Fitting a nanobody to the surface of NsrR

How does a binder grip a surface where greasy side chains sit among charged ones? That is the problem posed by this site on NsrR, a nitrite-sensitive transcriptional repressor from Gammaproteobacteria. Covering its loops, helices and strands displaces water, and any polar group buried along the way needs a new partner.

The target sequence: MRITSFTDYSLRTLMYLANLPADQLSSIKEVSTFYNISQNHMSKVIAQLAKCGYIHTIKGKGGGISLAISPDKIRIGRVIQQLEKKLDGVDCLSSNCPLQPGCKLKIALIKAVESYITTLNEYTLADFVENNEDISYLLQLDPT

The starting nanobody: EVQLVESGGGLVQAGGSLRLSCVASGIISGLDVMAWYRQPPGNERDWVATISDRGRYYADSVKGRFTVSRDNAKNTLYLQMNSLEPEDTATYYCWDIEYGIWGQGTLVTVSS

Computed backbone of the complex, before any changes:
Amino acid sequence: MRITSFTDYSLRTLMYLANLPADQLSSIKEVSTFYNISQNHMSKVIAQLAKCGYIHTIKGKGGGISLAISPDKIRIGRVIQQLEKKLDGVDCLSSNCPLQPGCKLKIALIKAVESYITTLNEYTLADFVENNEDISYLLQLDPT
Amino acid sequence: EVQLVESGGGLVQAGGSLRLSCVASGIISGLDVMAWYRQPPGNERDWVATISDRGRYYADSVKGRFTVSRDNAKNTLYLQMNSLEPEDTATYYCWDIEYGIWGQGTLVTVSS
Repeated sequence: MRITSFTDYSLRTLMYLANLPADQLSSIKEVSTFYNISQNHMSKVIAQLAKCGYIHTIKGKGGGISLAISPDKIRIGRVIQQLEKKLDGVDCLSSNCPLQPGCKLKIALIKAVESYITTLNEYTLADFVENNEDISYLLQLDPT
Repeated sequence: EVQLVESGGGLVQAGGSLRLSCVASGIISGLDVMAWYRQPPGNERDWVATISDRGRYYADSVKGRFTVSRDNAKNTLYLQMNSLEPEDTATYYCWDIEYGIWGQGTLVTVSS
């Protein structure tokens, strides 16, 4: 099972923002430059994260982007669930699947996805940023 | 087990107000981060507002008109909706980020 590149960059953006001091803002340009992706792509990532309620934007001079939720309250599995529309393992609903209700294969794949999400929900965003001094160095933040 | 039940929807004329409630039951730990979403007819579910430990946040389309709040003693999330417009017509859902659950929704219809 593989998350989309959109979800991958969304998680990386959350990690970037979580490594900033709580009162420090960032920008689309700063994050896009750090990850070497287009500002158009990053703008779409930021828009979706804001739509999901994970970040907020402050418009105007002196504005920017920041987390709307403390990192210790952001569960990784929940982020993936909100961003990934097709985590059921099969696309029976959109393809007129000929399998009967109670298809054993579909049931097994749903259970596997639930296990995947459950495992990732053992982690918060804080678990990945507080224990990674290399990420803090690469982000050019003061070491703790 | 945790359940979220929305209420307070209905038919209202443009310019009017409604207050939505979302009652959480079966909660063992706090409701630190909760949100309102809405699904306009025939469209995807859109974020409306979040209340978290860092503050209250709103989609641009509702800023200044909607206010999210909560009463922790009642395990209830509120959405005060003022200056309603026909574009606000949707089924409104509450969402709890910790448990990853949705309510069943409450319909709001804004007529001109």

Each mutant is made from the running best and compared with it. All structures and effects on binding are computed, not measured, with outcomes reflecting how a structure predictor judges the interface. Numbering is sequential along each chain, not by an antibody scheme, and CDR1 to CDR3 are the nanobody's binding loops.

Problem: The starting design has no reliable placement on NsrR, so its CDR1 residue S29 has no known partner. What does S29H do?

Solution: The mutant comes out ahead in the prediction and becomes the running best. H29 makes no consistent contact with the target, so the contacts don't explain the gain.

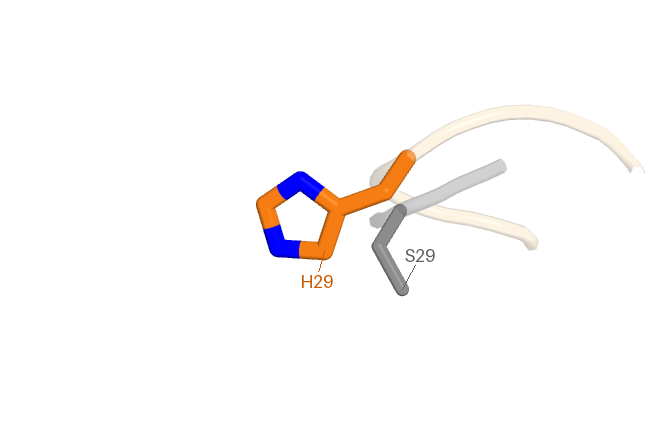
S29H, with no target residue near enough to draw; close-ups show old side chains in gray, new ones in orange and target residues in blue. These views use one predicted model apiece and draw its polar contacts as dashes; a bond that most other predictions lack is treated as absent in the text.

Problem: In CDR3, I97 rests against the target's Y54, and its backbone hydrogen-bonds to R78. How does I97Y fare?

Solution: It comes out far ahead and is kept. Y97 lies against the target's Y54 and I69 and hydrogen-bonds to the backbone of C52. Tyrosine probably suits this spot by pairing a broad ring with a polar tip. Elsewhere, binder R54 gains contact with target L67, while binder D46 loses its salt bridge to K51.

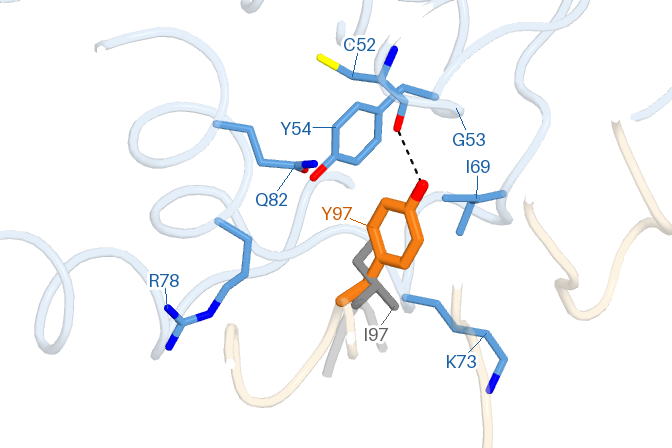
I97Y with target residues including C52, Y54, I69 and R78.

Problem: D32 in CDR1 touches the target's K73 and forms a salt bridge with it. What follows from D32K?

Solution: The prediction puts this mutant behind. K32 still touches K73, but the salt bridge is gone, and repulsion likely replaces attraction.

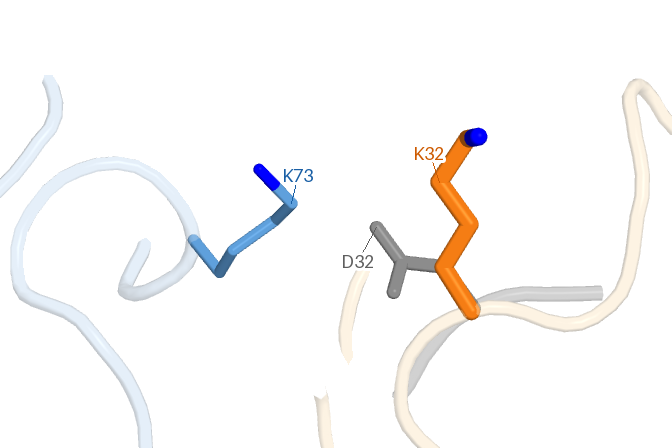
D32K beside target K73.

Problem: Y57 in CDR2 leans on the target's H56 and A68. What happens with Y57D?

Solution: It falls far behind. D57 reaches H56 but not A68, and the binder's S52 and D53 lose contacts too. A short, charged side chain seems a poor cover for this patch.

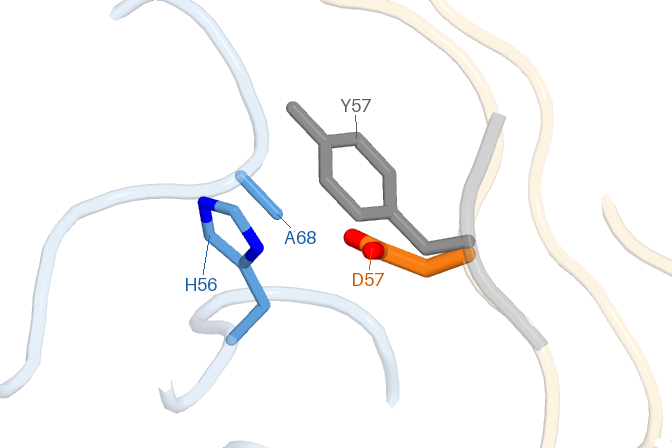
Y57D with target H56 and A68.

Problem: G100 in CDR3 only grazes the target's R78 and Q81. How does G100W compare?

Solution: This mutant comes out far behind, with no convincing predicted placement. Tryptophan may be too bulky, or the loop may need glycine's flexibility.

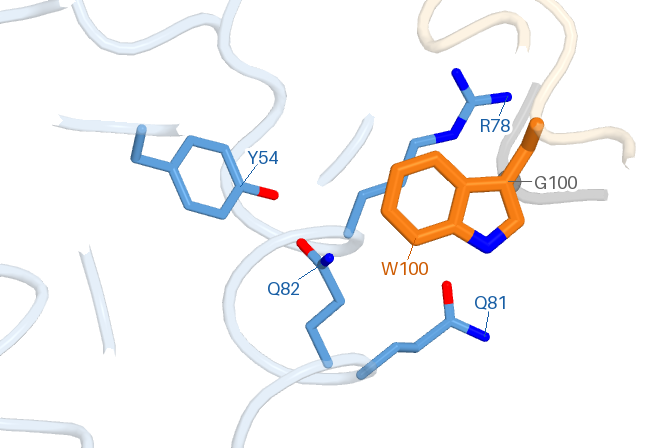
G100W with target Y54, R78, Q81 and Q82.

Problem: D53 in CDR2 hydrogen-bonds to the target's S70 and touches K73, but sits near the negatively charged D72. What does D53R bring?

Solution: It lands far behind, and the binder no longer settles in a reliable position. The fit to S70 and K73 probably matters more than any repulsion from D72.

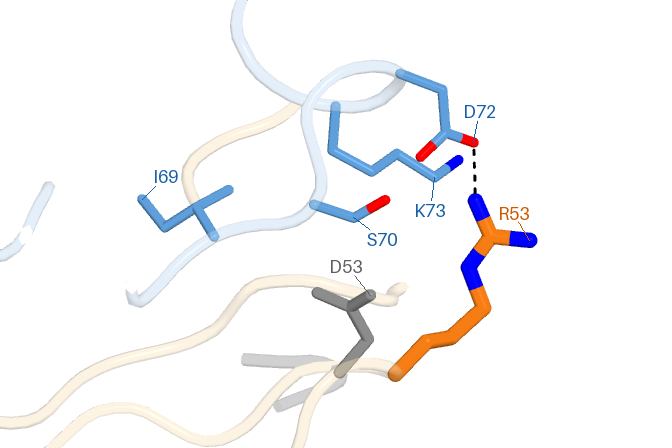
D53R with target I69, S70, D72 and K73.

Problem: Y99 in CDR3 hydrogen-bonds through its backbone to the target's R78. Does Y99W change anything?

Solution: The two come out about level, and Y99 stays. W99 makes the same bond, plausibly because a backbone contact depends little on which ring is attached.

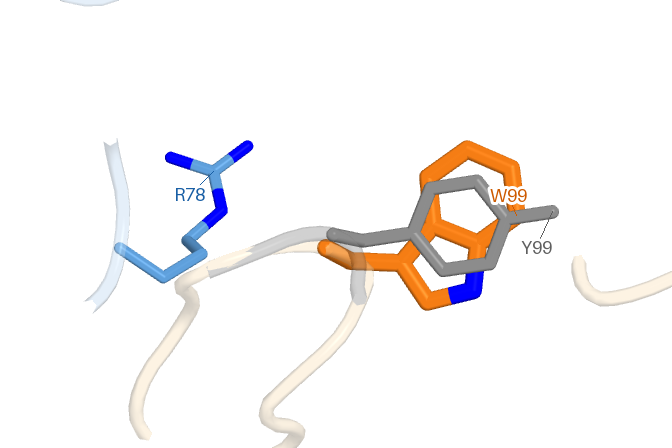
Y99W beside target R78.

Problem: S52 in CDR2 hydrogen-bonds to the backbone of the target's A68 and nestles against I69. What about S52H?

Solution: The mutant trails far behind in the prediction and has no dependable docked position. Histidine's ring may not fit where serine approaches the target backbone so closely.

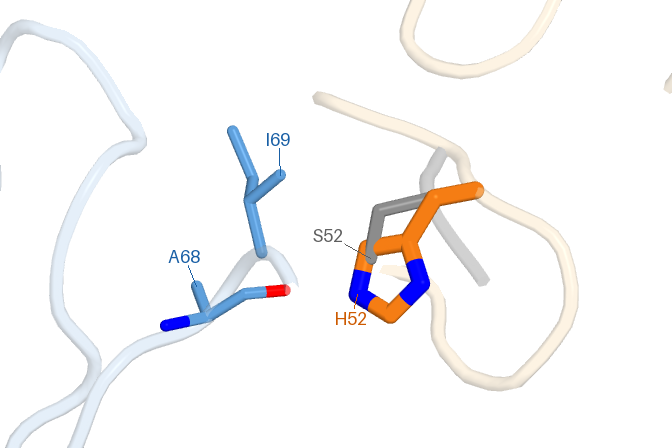
S52H laid onto the earlier design's pose, with target A68 and I69.

Problem: The binder's Y97 contacts the target's Y54, I69 and C52 backbone. How does Y97N perform?

Solution: It comes out far behind. N97 trades those contacts for a hydrogen bond to the target's K73 backbone, and the binder's S52, D53 and W95 lose packing. A small polar group apparently cannot replace the ring.

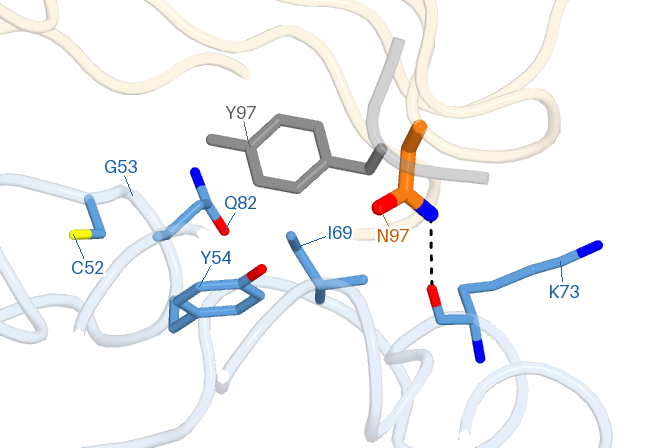
Y97N with target residues including C52, Y54, I69 and K73.

Problem: W95 in CDR3 lies against the target's R78 and Q82. What is the effect of W95I?

Solution: The mutation puts the design behind. I95 has no lasting target contact, suggesting that it takes a larger, flatter side chain to reach these residues.

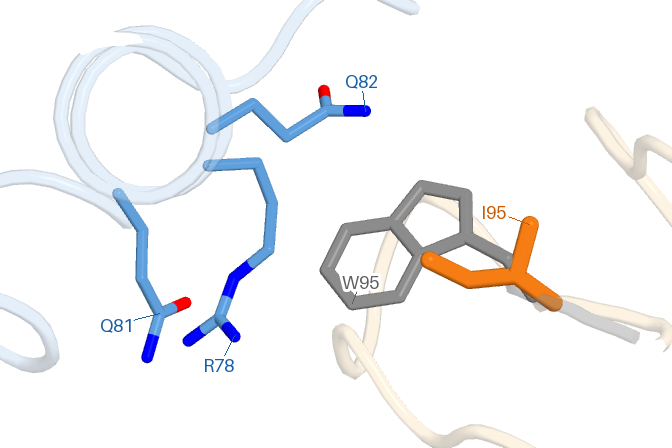
W95I with target R78, Q81 and Q82.

Problem: V33 in CDR1 packs against the target's I69 and K73. Where does V33P land?

Solution: It comes out ahead and joins S29H and I97Y in the running best. P33 keeps the same partners, and binder T50 now meets I69. Binder D32 stops packing against K73, E44 loses a salt bridge to target K85, and D53 loses its bond to the S70 backbone. Proline may steady the loop, though the contacts alone don't explain the gain.

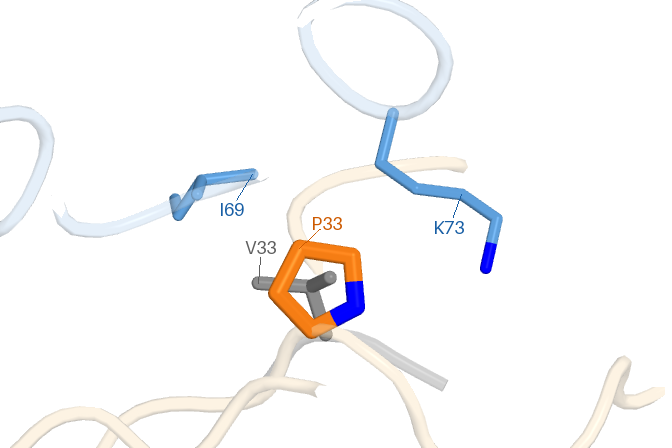
V33P with target I69 and K73.

Problem: T50 in CDR2 sits against the target's I69. What does T50D do?

Solution: The prediction places it far behind. D50 touches the target's G53 instead, and binder S52 also loses contact with I69. Burying a charge beside this hydrophobic residue is probably costly.

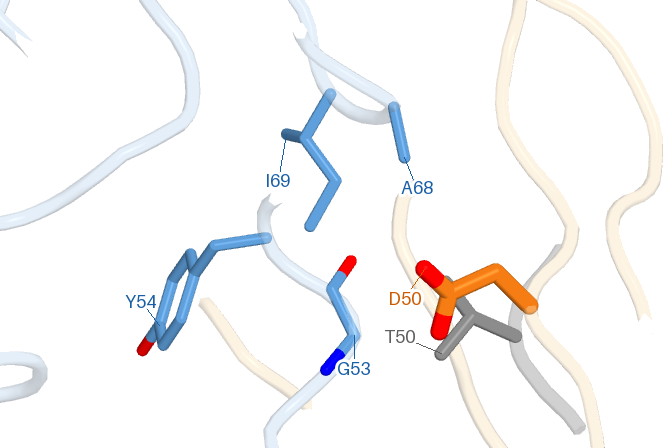
T50D with target G53, Y54, A68 and I69.

Problem: With P33 next door, the binder's D32 still forms a salt bridge with target K73. How does D32K fare in this setting?

Solution: This time it comes out far behind. K32 has no stable partner, and the binder also loses D60's salt bridge to target K59 and E98's backbone bond to R78. Both D32K mutants suggest a preference for negative charge opposite K73.

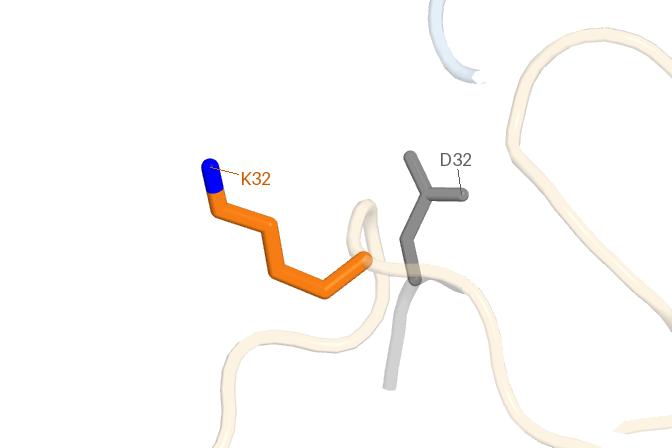
D32K with the old binder laid onto the new pose and no target residue near enough to draw.

Problem: The binder's Y97 rests on the target's Y54 and I69 and hydrogen-bonds with C52 and R78. What happens on reverting it with Y97I?

Solution: The reversion comes out behind. I97 still meets Y54 and I69 but lacks the hydrogen bonds, and contacts shift around binder Y37, T50, R54 and E98. Taken with Y97N, this suggests that tyrosine's advantage is packing and hydrogen bonding together.

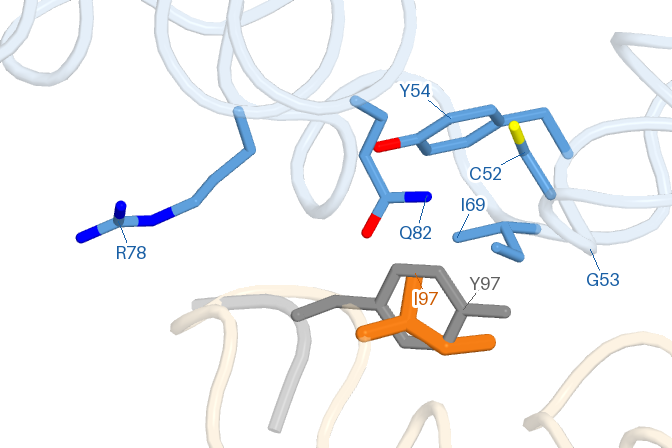
Y97I with target residues including C52, Y54, I69 and R78.

Problem: The binder's S52 still contacts the target's A68 backbone and I69. How does S52N compare?

Solution: It finishes far behind, without a trustworthy predicted pose. Asparagine and histidine can both form hydrogen bonds, so their extra size is the likely trouble.

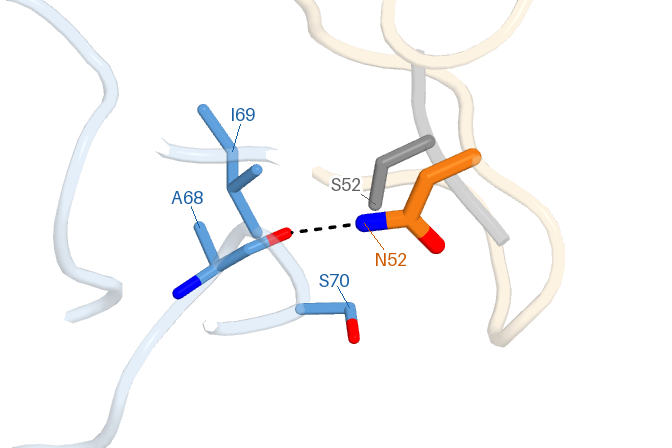
S52N with target A68, I69 and S70.

Problem: The binder's Y57 covers the target's H56 and A68. What follows when Y57F removes its hydroxyl?

Solution: The prediction is essentially a tie, so Y57 stays. F57 covers the same residues, which suggests that the hydroxyl adds little.

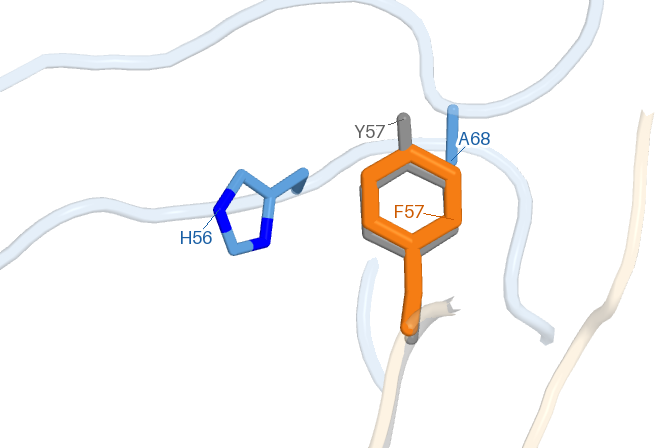
Y57F with target H56 and A68.

Problem: Y57P replaces the binder's aromatic ring against target H56 and A68 with proline's compact one. How does it fare?

Solution: It comes out about even and is not kept. P57 touches both residues, although binder Y37 and R54 lose hydrogen bonds to target C52 and S70, respectively. Since phenylalanine and proline are tolerated and aspartate is not, nonpolar contact seems to matter more than aromaticity.

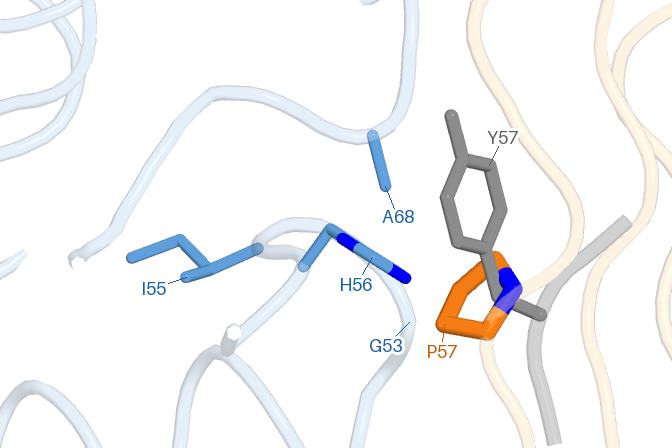
Y57P with target G53, I55, H56 and A68.

The overall best carries S29H, V33P and I97Y. It comes out far ahead of the start, with a confidently predicted interface.

Its sequence: EVQLVESGGGLVQAGGSLRLSCVASGIIHGLDPMAWYRQPPGNERDWVATISDRGRYYADSVKGRFTVSRDNAKNTLYLQMNSLEPEDTATYYCWDYEYGIWGQGTLVTVSS

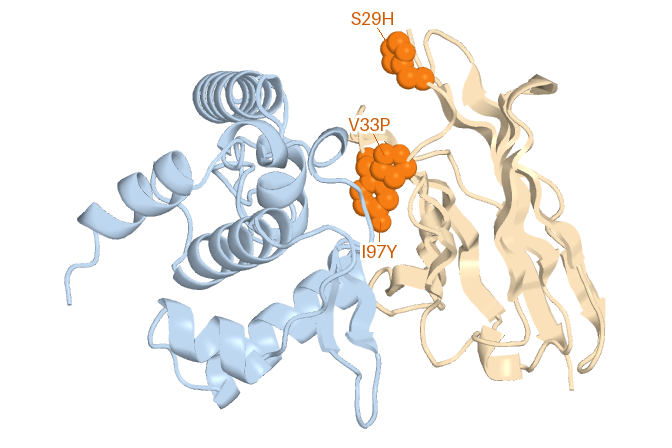
The final complex, with the target pale blue, the binder pale orange and side chains that differ from the start as orange spheres.

So what does this site want? The predictions favor a snug, uncharged cover for the target's I69, supplied by binder P33, T50, S52 and Y97. Position 97 does best with tyrosine, which also reaches target Y54 and the C52 backbone. Position 52 favors a small hydrogen-bonding side chain, 95 a broad ring against target R78 and Q82, and 57 a nonpolar surface against H56 and A68.

Around that core, the predictions favor aspartates at binder positions 32 and 53, facing target K73 and S70. The modelled interface also uses binder R54, the backbone of residues 97 to 99, and framework residues Y37, W47 and D60, though no mutant isolates those contacts. The changes to avoid in the binder, by these predictions, are positive charge at 32 or 53, negative charge at 50 or 57, extra bulk at 52 or 100, and loss of the rings at 95 or 97.